Reading a nanobody interface on a bacterial MoaD/ThiS family protein

An arginine on a helix was the most distinctive residue of this site, offering a positively charged tip, a long stem to lean against, and an aspartate as a neighbour one turn away. It belonged to the target, a bacterial MoaD/ThiS family protein, and the binder was a nanobody of 125 residues. All structures and binding outcomes here were estimated by computation, and none was measured.

Target sequence: MKITVESLGLPTLSAVIGKRTEIALEAGTVADLVRHLTGRFGPKARQVLLDGDGNLDLTIQVMLNEEGFISRDELPRRLLKEGDHIRFMLLVGGG

Starting nanobody: QVQLQESGGGLVQAGGSLRLSCAASGRGFGDYNMGWFRQAPGKEREFVATISVSGYFKYYTDSVKGRFTISRDNAKNTVYLQMNSLKPDDTAVYYCAALKGLFGDFRSAKDYDYWGQGTQVTVSS

This is the structural model for those sequences.
């Protein structure tokens, strides 16, 4: 299946994977997609997306299609479908 | 916490096959992404393969691609490494490991918290 991946408000991530990239995978969760990205694009993708403990950086939000933001607990459970659109976005202003 | 024990190693001629098993006991096997590493005498422990919790993400070091297959059976709490077309350079102690954190660097041994004791694989020419 093909998954569209976008980087919004994350210029360091856009420099690594592009603003909009298509990722092909047979099946997987949103977490598996993150693993594909860090595996494919290497340490620079890890530095932008992850904290020092190997979790998604707290400043990054993940949005699936038009469903709003996916909670961190849902990342390893949310299955991807053909044509899904994943956006990585900078969390600004929380507070 | 998970405890890991490898089995299935042994002596095999070049071109042969072996299937390694990694039995997990304790809590939470289904929550861990898993990996296989190997260490030849006088060398550093090197990444071989990884499989995600879901089983859908798999990744292999280049030298074993097309020859080795990682799989998991969550009902049996077991991870497997099917090794085909074995070469003398595959001779090593093979270790099963459980990954620290959801997105730990699966190529880096430092990111794995739990390790088995290892099983010897020897490939003769």
């Amino acid at each position: 299946m093909k998954i569209t991946v976008e980087s919004l408000g994350l210029p360091t991530l856009s420099a690594v994977i592009g603003k909009r990239t298509e990722i092909a995978l047979e099946a997987g969760t949103v977490a598996d997609l993150v693993r594909h990205l860090t595996g494919r694009f290497g340490p620079k993708a890890r530095q932008v997306l992850l904290d020092g403990d190997g979790n998604l950086d707290l400043t990054i939000q993940v949005m699936l299609n038009e469903e709003g933001f996916i909670s961190r607990d849902e990342l390893p459970r949310r299955l991807l479908k053909e044509g899904d659109h994943i956006r990585f976005m900078l969390l600004v202003g929380g507070g | 916490q998970v405890q890991l024990q490898e089995s299935g190693g042994g002596l095999v001629q070049a071109g042969g096959s072996l299937r390694l098993s990694c039995a997990a006991s304790g809590r939470g096997f289904g929550d861990y992404n898993m990996g296989w590493f190997r260490q030849a005498p006088g060398k550093e422990r090197e990444f071989v393969a990884t499989i995600s919790v879901s089983g859908y993400f798999k990744y292999y070091t280049d030298s074993v691609k097309g020859r080795f297959t990682i799989s998991r059976d969550n009902a049996k709490n077991t991870v497997y490494l099917q090794m085909n077309s074995l070469k003398p350079d595959d001779t090593a102690v093979y270790y099963c490991a459980a990954l620290k954190g959801l997105f730990g660097d699966f190529r880096s041994a430092k990111d794995y918290d739990y390790w088995g004791q290892g099983t010897q694989v020897t490939v003769s020419s």

Residues were numbered sequentially along each chain, without an antibody scheme. In the starting model, the binder's CDR2 loop met the helix: S52 and S54 hydrogen bonded to target D32, S52 also touched target R35, and F57 lay across target D32, R35 and H36. Binder Y56 covered target A27 and G28 in the preceding loop. From CDR3, L102 made a backbone hydrogen bond with target R35 and rested against target P76. Binder F103 nestled among target A31, V34, L50, N55 and L75, with backbone hydrogen bonds to target R46 and G54. Each mutant was compared with its parent, the best design up to that point.

The swaps K58P and S108T together were expected to weaken the complex greatly. Neither K58 in CDR2 nor S108 in CDR3 had kept a lasting contact with the target, yet the mutant could not be placed reliably. Proline restricts the backbone and lacks an amide hydrogen, so it may have disturbed the neighbouring binder F57, although the swaps were not tested apart.

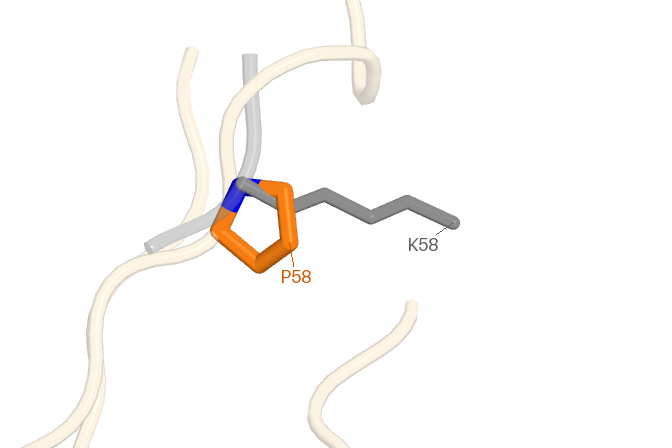
The K58P swap, with the old side chain gray and the new one orange; target residues, blue in other close-ups, were too distant to draw. Only one of the repeated predictions is pictured each time, with dashes for its possible hydrogen bonds; the text follows the consensus of the predictions, so the two can differ.

For F57R with G104L, predicted binding was far lower. In the parent, the ring of binder F57 had covered target D32, R35 and H36, while G104 in CDR3 had just grazed target R46 and G54. The mutant had no dependable bound position. Trading the ring for a positive charge beside target R35 could have been responsible, as could crowding by the leucine.

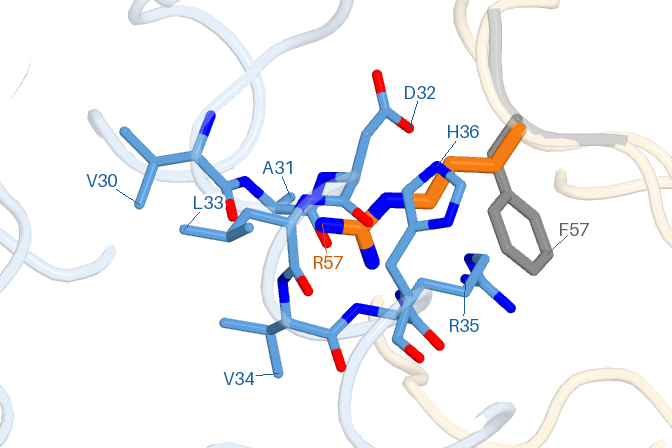
F57R laid onto the parent's pose, beside target residues V30 through H36.

Mutant K100E behaved in the model as an improved binder and became the parent. Neither the lysine nor the glutamate at this CDR3 position held a steady contact with the target, so contacts did not explain the gain. One possibility was that a more negative loop suited a site bearing target R35 and R46, since charges can act without touching.

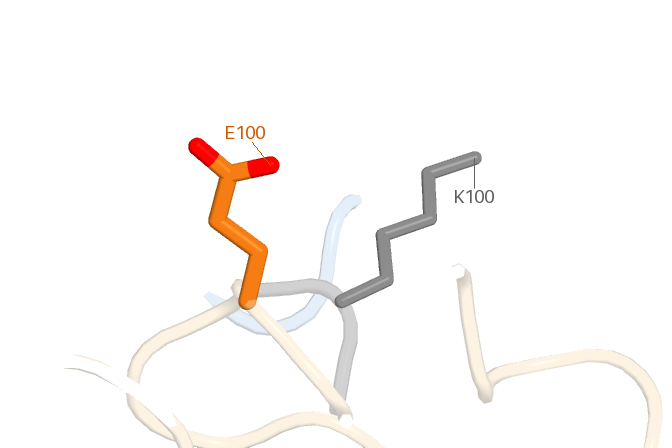
K100E, with no target residue near enough to be drawn.

As far as predicted binding went, N33L was severely detrimental. Binder N33, in CDR1, had sat at the edge of contact with target R35, and with leucine there no convincing complex emerged. A greasy side chain was probably a poor neighbour for the arginine's charged tip, which prefers water or polar partners. Even a faint contact can mark a sensitive position.

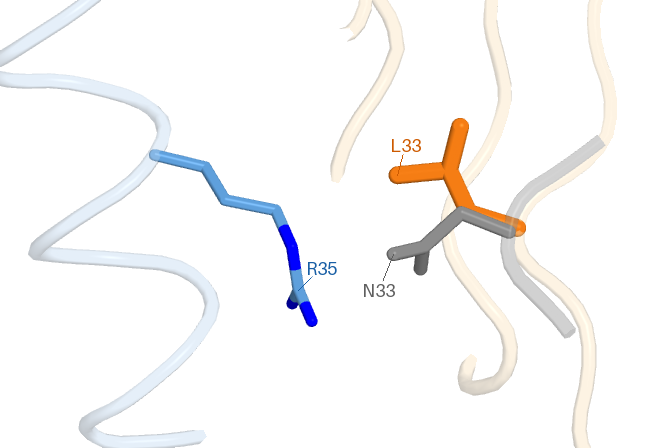
N33L beside target R35.

F57N combined with F103Q was expected to weaken the complex sharply. These swaps removed both the CDR2 ring lying on the target helix and the CDR3 ring lodged among target A31, V34, L50, N55 and L75, and the mutant's placement became uncertain. Polar amides were presumably poor substitutes for broad hydrophobic surfaces, but the loss could not be divided between the positions.

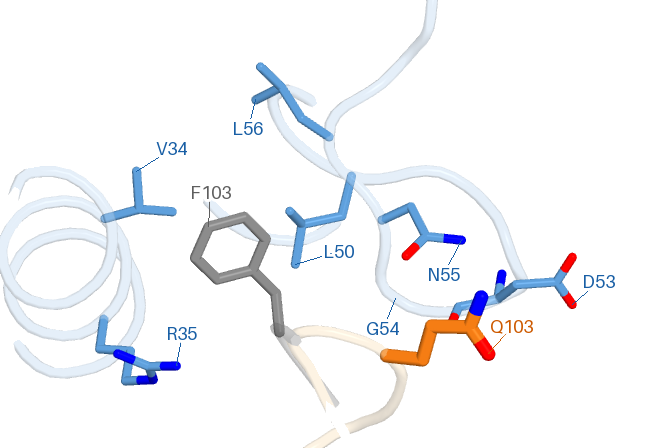
F103Q laid onto the parent's pose, with target V34, R35, L50 and D53 through L56.

For F57L with G104K, computed binding was much lower. Leucine kept binder position 57 hydrophobic but lacked the flat face that had met target D32, R35 and H36. Lysine put a long, positive side chain where the binder's glycine had skimmed target R46. Either change might have accounted for the lack of a trustworthy bound model.

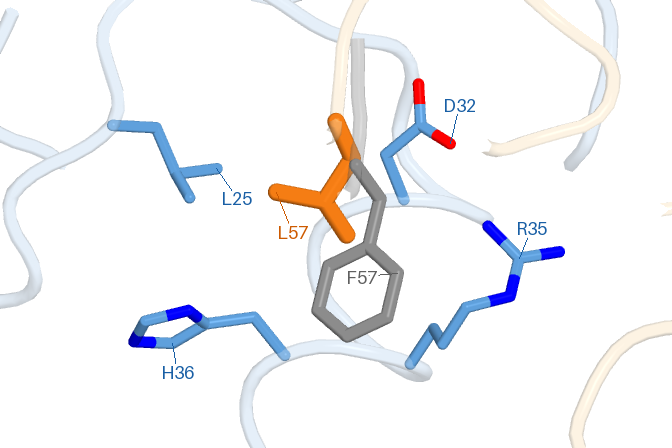
F57L with target L25, D32, R35 and H36.

The mutant carrying S52W and G104Q was modelled as a badly compromised binder. The small hydroxyl of binder S52 had bonded to target D32 while the residue fitted against target R35. Tryptophan was probably too large for that space, but glutamine also added bulk near target R46 and G54, so the failure to settle on the target had no single assignable cause.

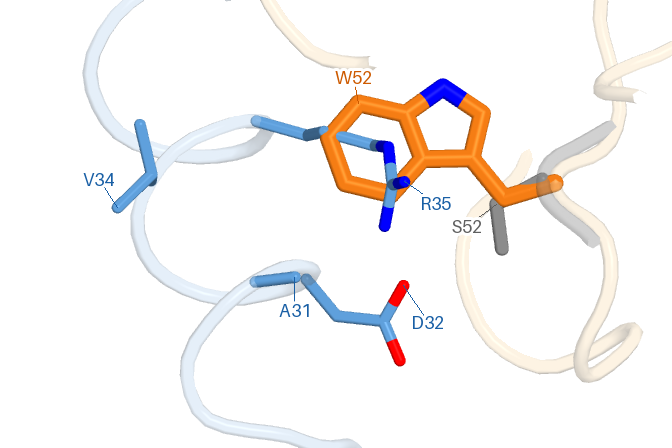
S52W laid onto the parent's pose, against target A31, D32, V34 and R35.

In terms of predicted binding, G104V alone was strongly detrimental. The binder's glycine had only brushed target R46 and G54, yet replacing it sufficed to leave the complex poorly defined. Glycine fits tight spaces and adopts backbone angles that valine resists, and either property may have helped seat the adjacent binder F103. This result also made the earlier pairs involving position 104 weak evidence against their other swaps.

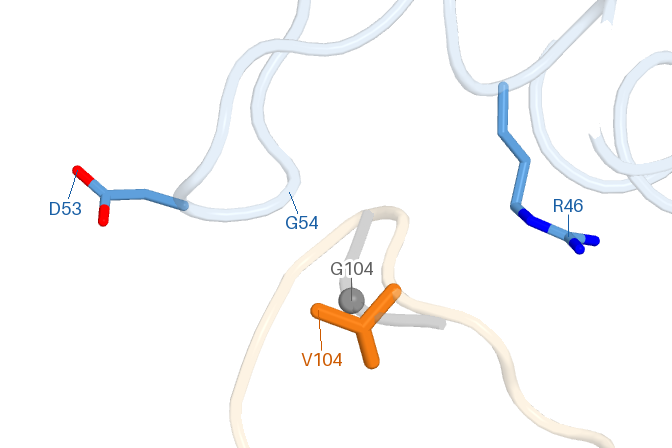
G104V near target R46, D53 and G54.

S54D was expected to weaken the complex by a wide margin. Binder S54 had hydrogen bonded to the carboxylate of target D32, and the mutant found no reliable placement. Aspartate replaced a hydrogen bond donor with another carboxylate, so the likely explanation was that an attraction had become a repulsion.

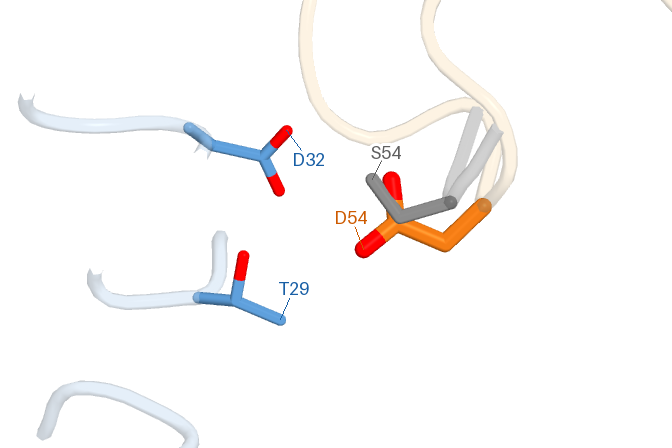
S54D laid onto the parent's pose, next to target T29 and D32.

For Y56L with Y59G, modelled binding fell steeply. In the parent, these CDR2 tyrosines had both rested on small residues, Y56 on target A27 and G28, and Y59 on target G39. Such residues leave the backbone exposed for a flat ring to cover. Losing that coverage plausibly explained why no clear bound arrangement remained, though glycine could also have loosened the binder itself.

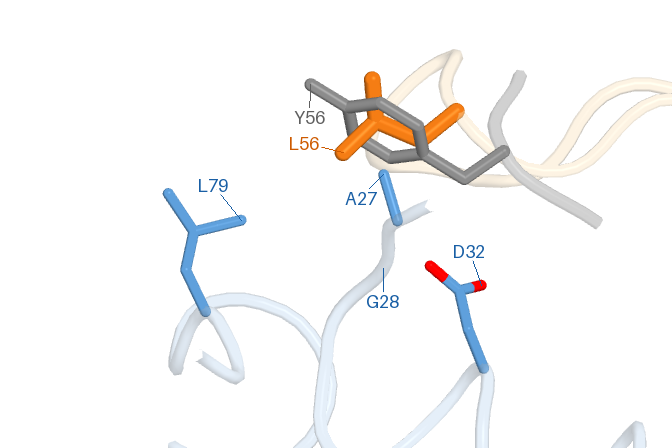
Y56L with target A27, G28, D32 and L79.

Mutant S54R with G104E behaved computationally as a much poorer binder. Arginine might in principle have paired with target D32, the serine's former partner, and glutamate with target R46, but no credible complex supported either pairing. Both long side chains replaced very small ones, which suggested that complementary charge could not make up for a poor fit at one or both positions.

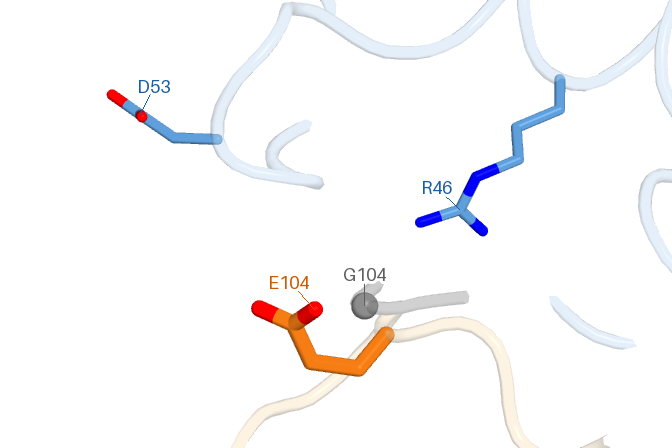
G104E near target R46 and D53.

As far as predicted binding went, N33D with Y59N was beneficial, and both swaps joined K100E in the parent. Binder D33 formed a salt bridge with target R35, which the asparagine had scarcely reached. Binder N59 gave up the tyrosine's contact with target G39, while binder F106 came to rest on that glycine. The salt bridge was an appealing explanation, consistent with the poor showing of leucine at position 33, but neither swap was isolated.

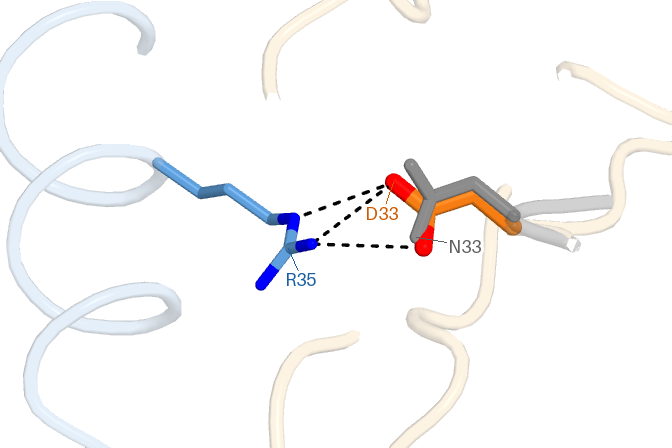
N33D beside target R35.

Y56V was expected to weaken the complex severely. In this parent, binder Y56 had spread over target A27, G28 and L79, and with valine the nanobody could not be positioned with any certainty. The short, branched side chain probably could not span the same patch. That reading agreed with the earlier leucine mutant, and this time no second swap clouded the result.

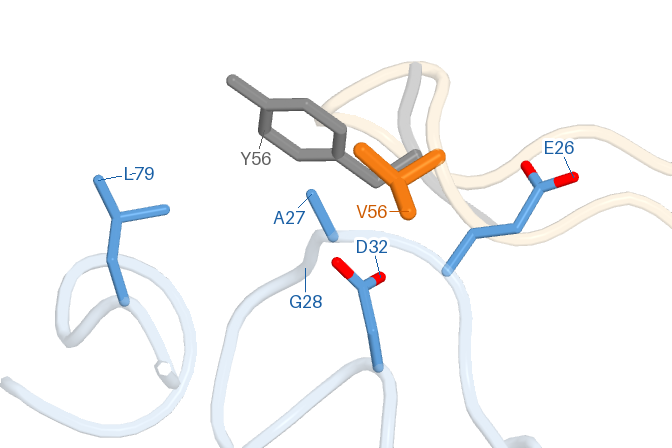
Y56V with target E26, A27, G28, D32 and L79.

For D105E, predicted binding was lower. Binder D105, in CDR3, had leaned against target R46, and the longer glutamate kept that contact and added a salt bridge. However, the backbone hydrogen bond that binder G104 made to target R46 in the parent disappeared. The new ion pair apparently did not repay the disturbance next door, a reminder to inspect a swap's neighbours as well.

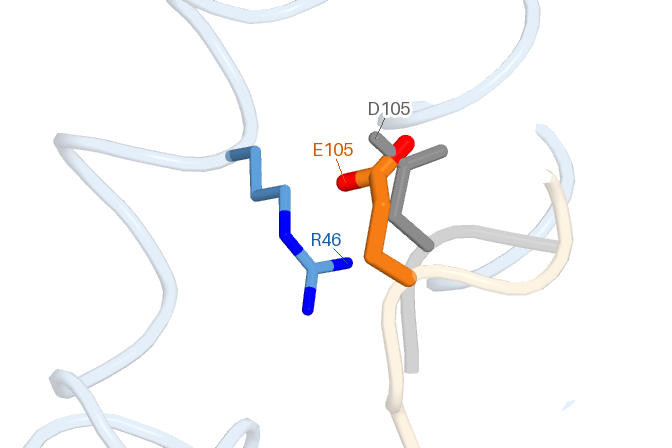
D105E beside target R46.

Mutant V53R was modelled as an improved binder and was carried forward. The valine in CDR2 had made only glancing contact with target R35, and its replacement put a positive charge close to that same arginine. Like charges ordinarily repel, so this contact did not account for the gain. Acidic neighbours of target R35, including binder D33, may have softened the repulsion.

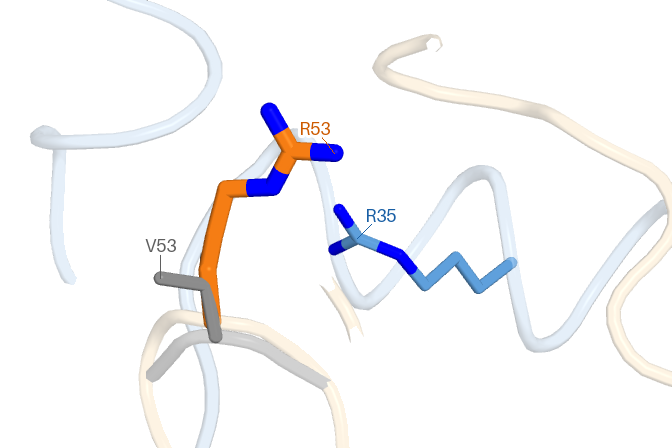
V53R beside target R35.

As for predicted binding, G101A was beneficial, and the swap was kept. Binder G101 in CDR3 had no persistent target contact, whereas alanine lightly touched target D53 and G54. So slight a contact was a thin explanation, and the methyl group may also have helped by limiting the loop's flexibility.

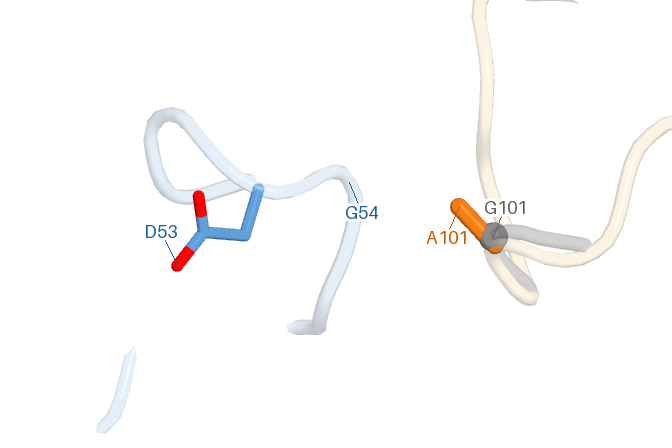
G101A near target D53 and G54.

The best design overall therefore carried N33D, V53R, Y59N, K100E and G101A. It was predicted to bind far better than the starting nanobody, and its interface was modelled with confidence.

Final nanobody: QVQLQESGGGLVQAGGSLRLSCAASGRGFGDYDMGWFRQAPGKEREFVATISRSGYFKNYTDSVKGRFTISRDNAKNTVYLQMNSLKPDDTAVYYCAALEALFGDFRSAKDYDYWGQGTQVTVSS

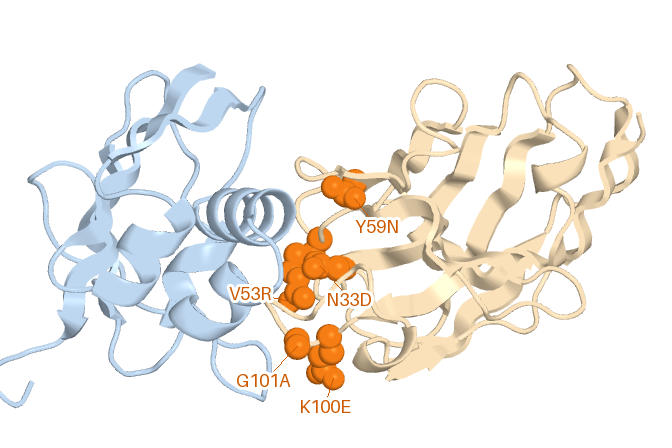
The whole final complex, with the target pale blue, the binder pale orange and the side chains that differed from the start as orange spheres.

Against this target, the predictions favored keeping the original core contacts and adjusting their surroundings. That core used small hydrogen bond donors at binder positions 52 and 54 for target D32, and aromatic rings at binder positions 56, 57 and 103 for the target's A27 and G28 loop, its helix face and its hydrophobic patch around V34, L50 and L75. Single swaps supported S54 and Y56, while the case for S52, F57 and F103 rested on contacts and paired swaps. Binder L102, F103 and G104 supplied backbone hydrogen bonds, with glycine preferred at 104 and aspartate over glutamate at 105.

Around that core, the predictions favored aspartate at binder position 33, facing target R35 and accompanied by asparagine at 59, along with arginine at 53, glutamate at 100 and alanine at 101, whose benefits the contacts left largely unexplained. They argued against a greasy residue at binder position 33, an acid at 54 opposite target D32, a short aliphatic side chain at 56, and added bulk at 104.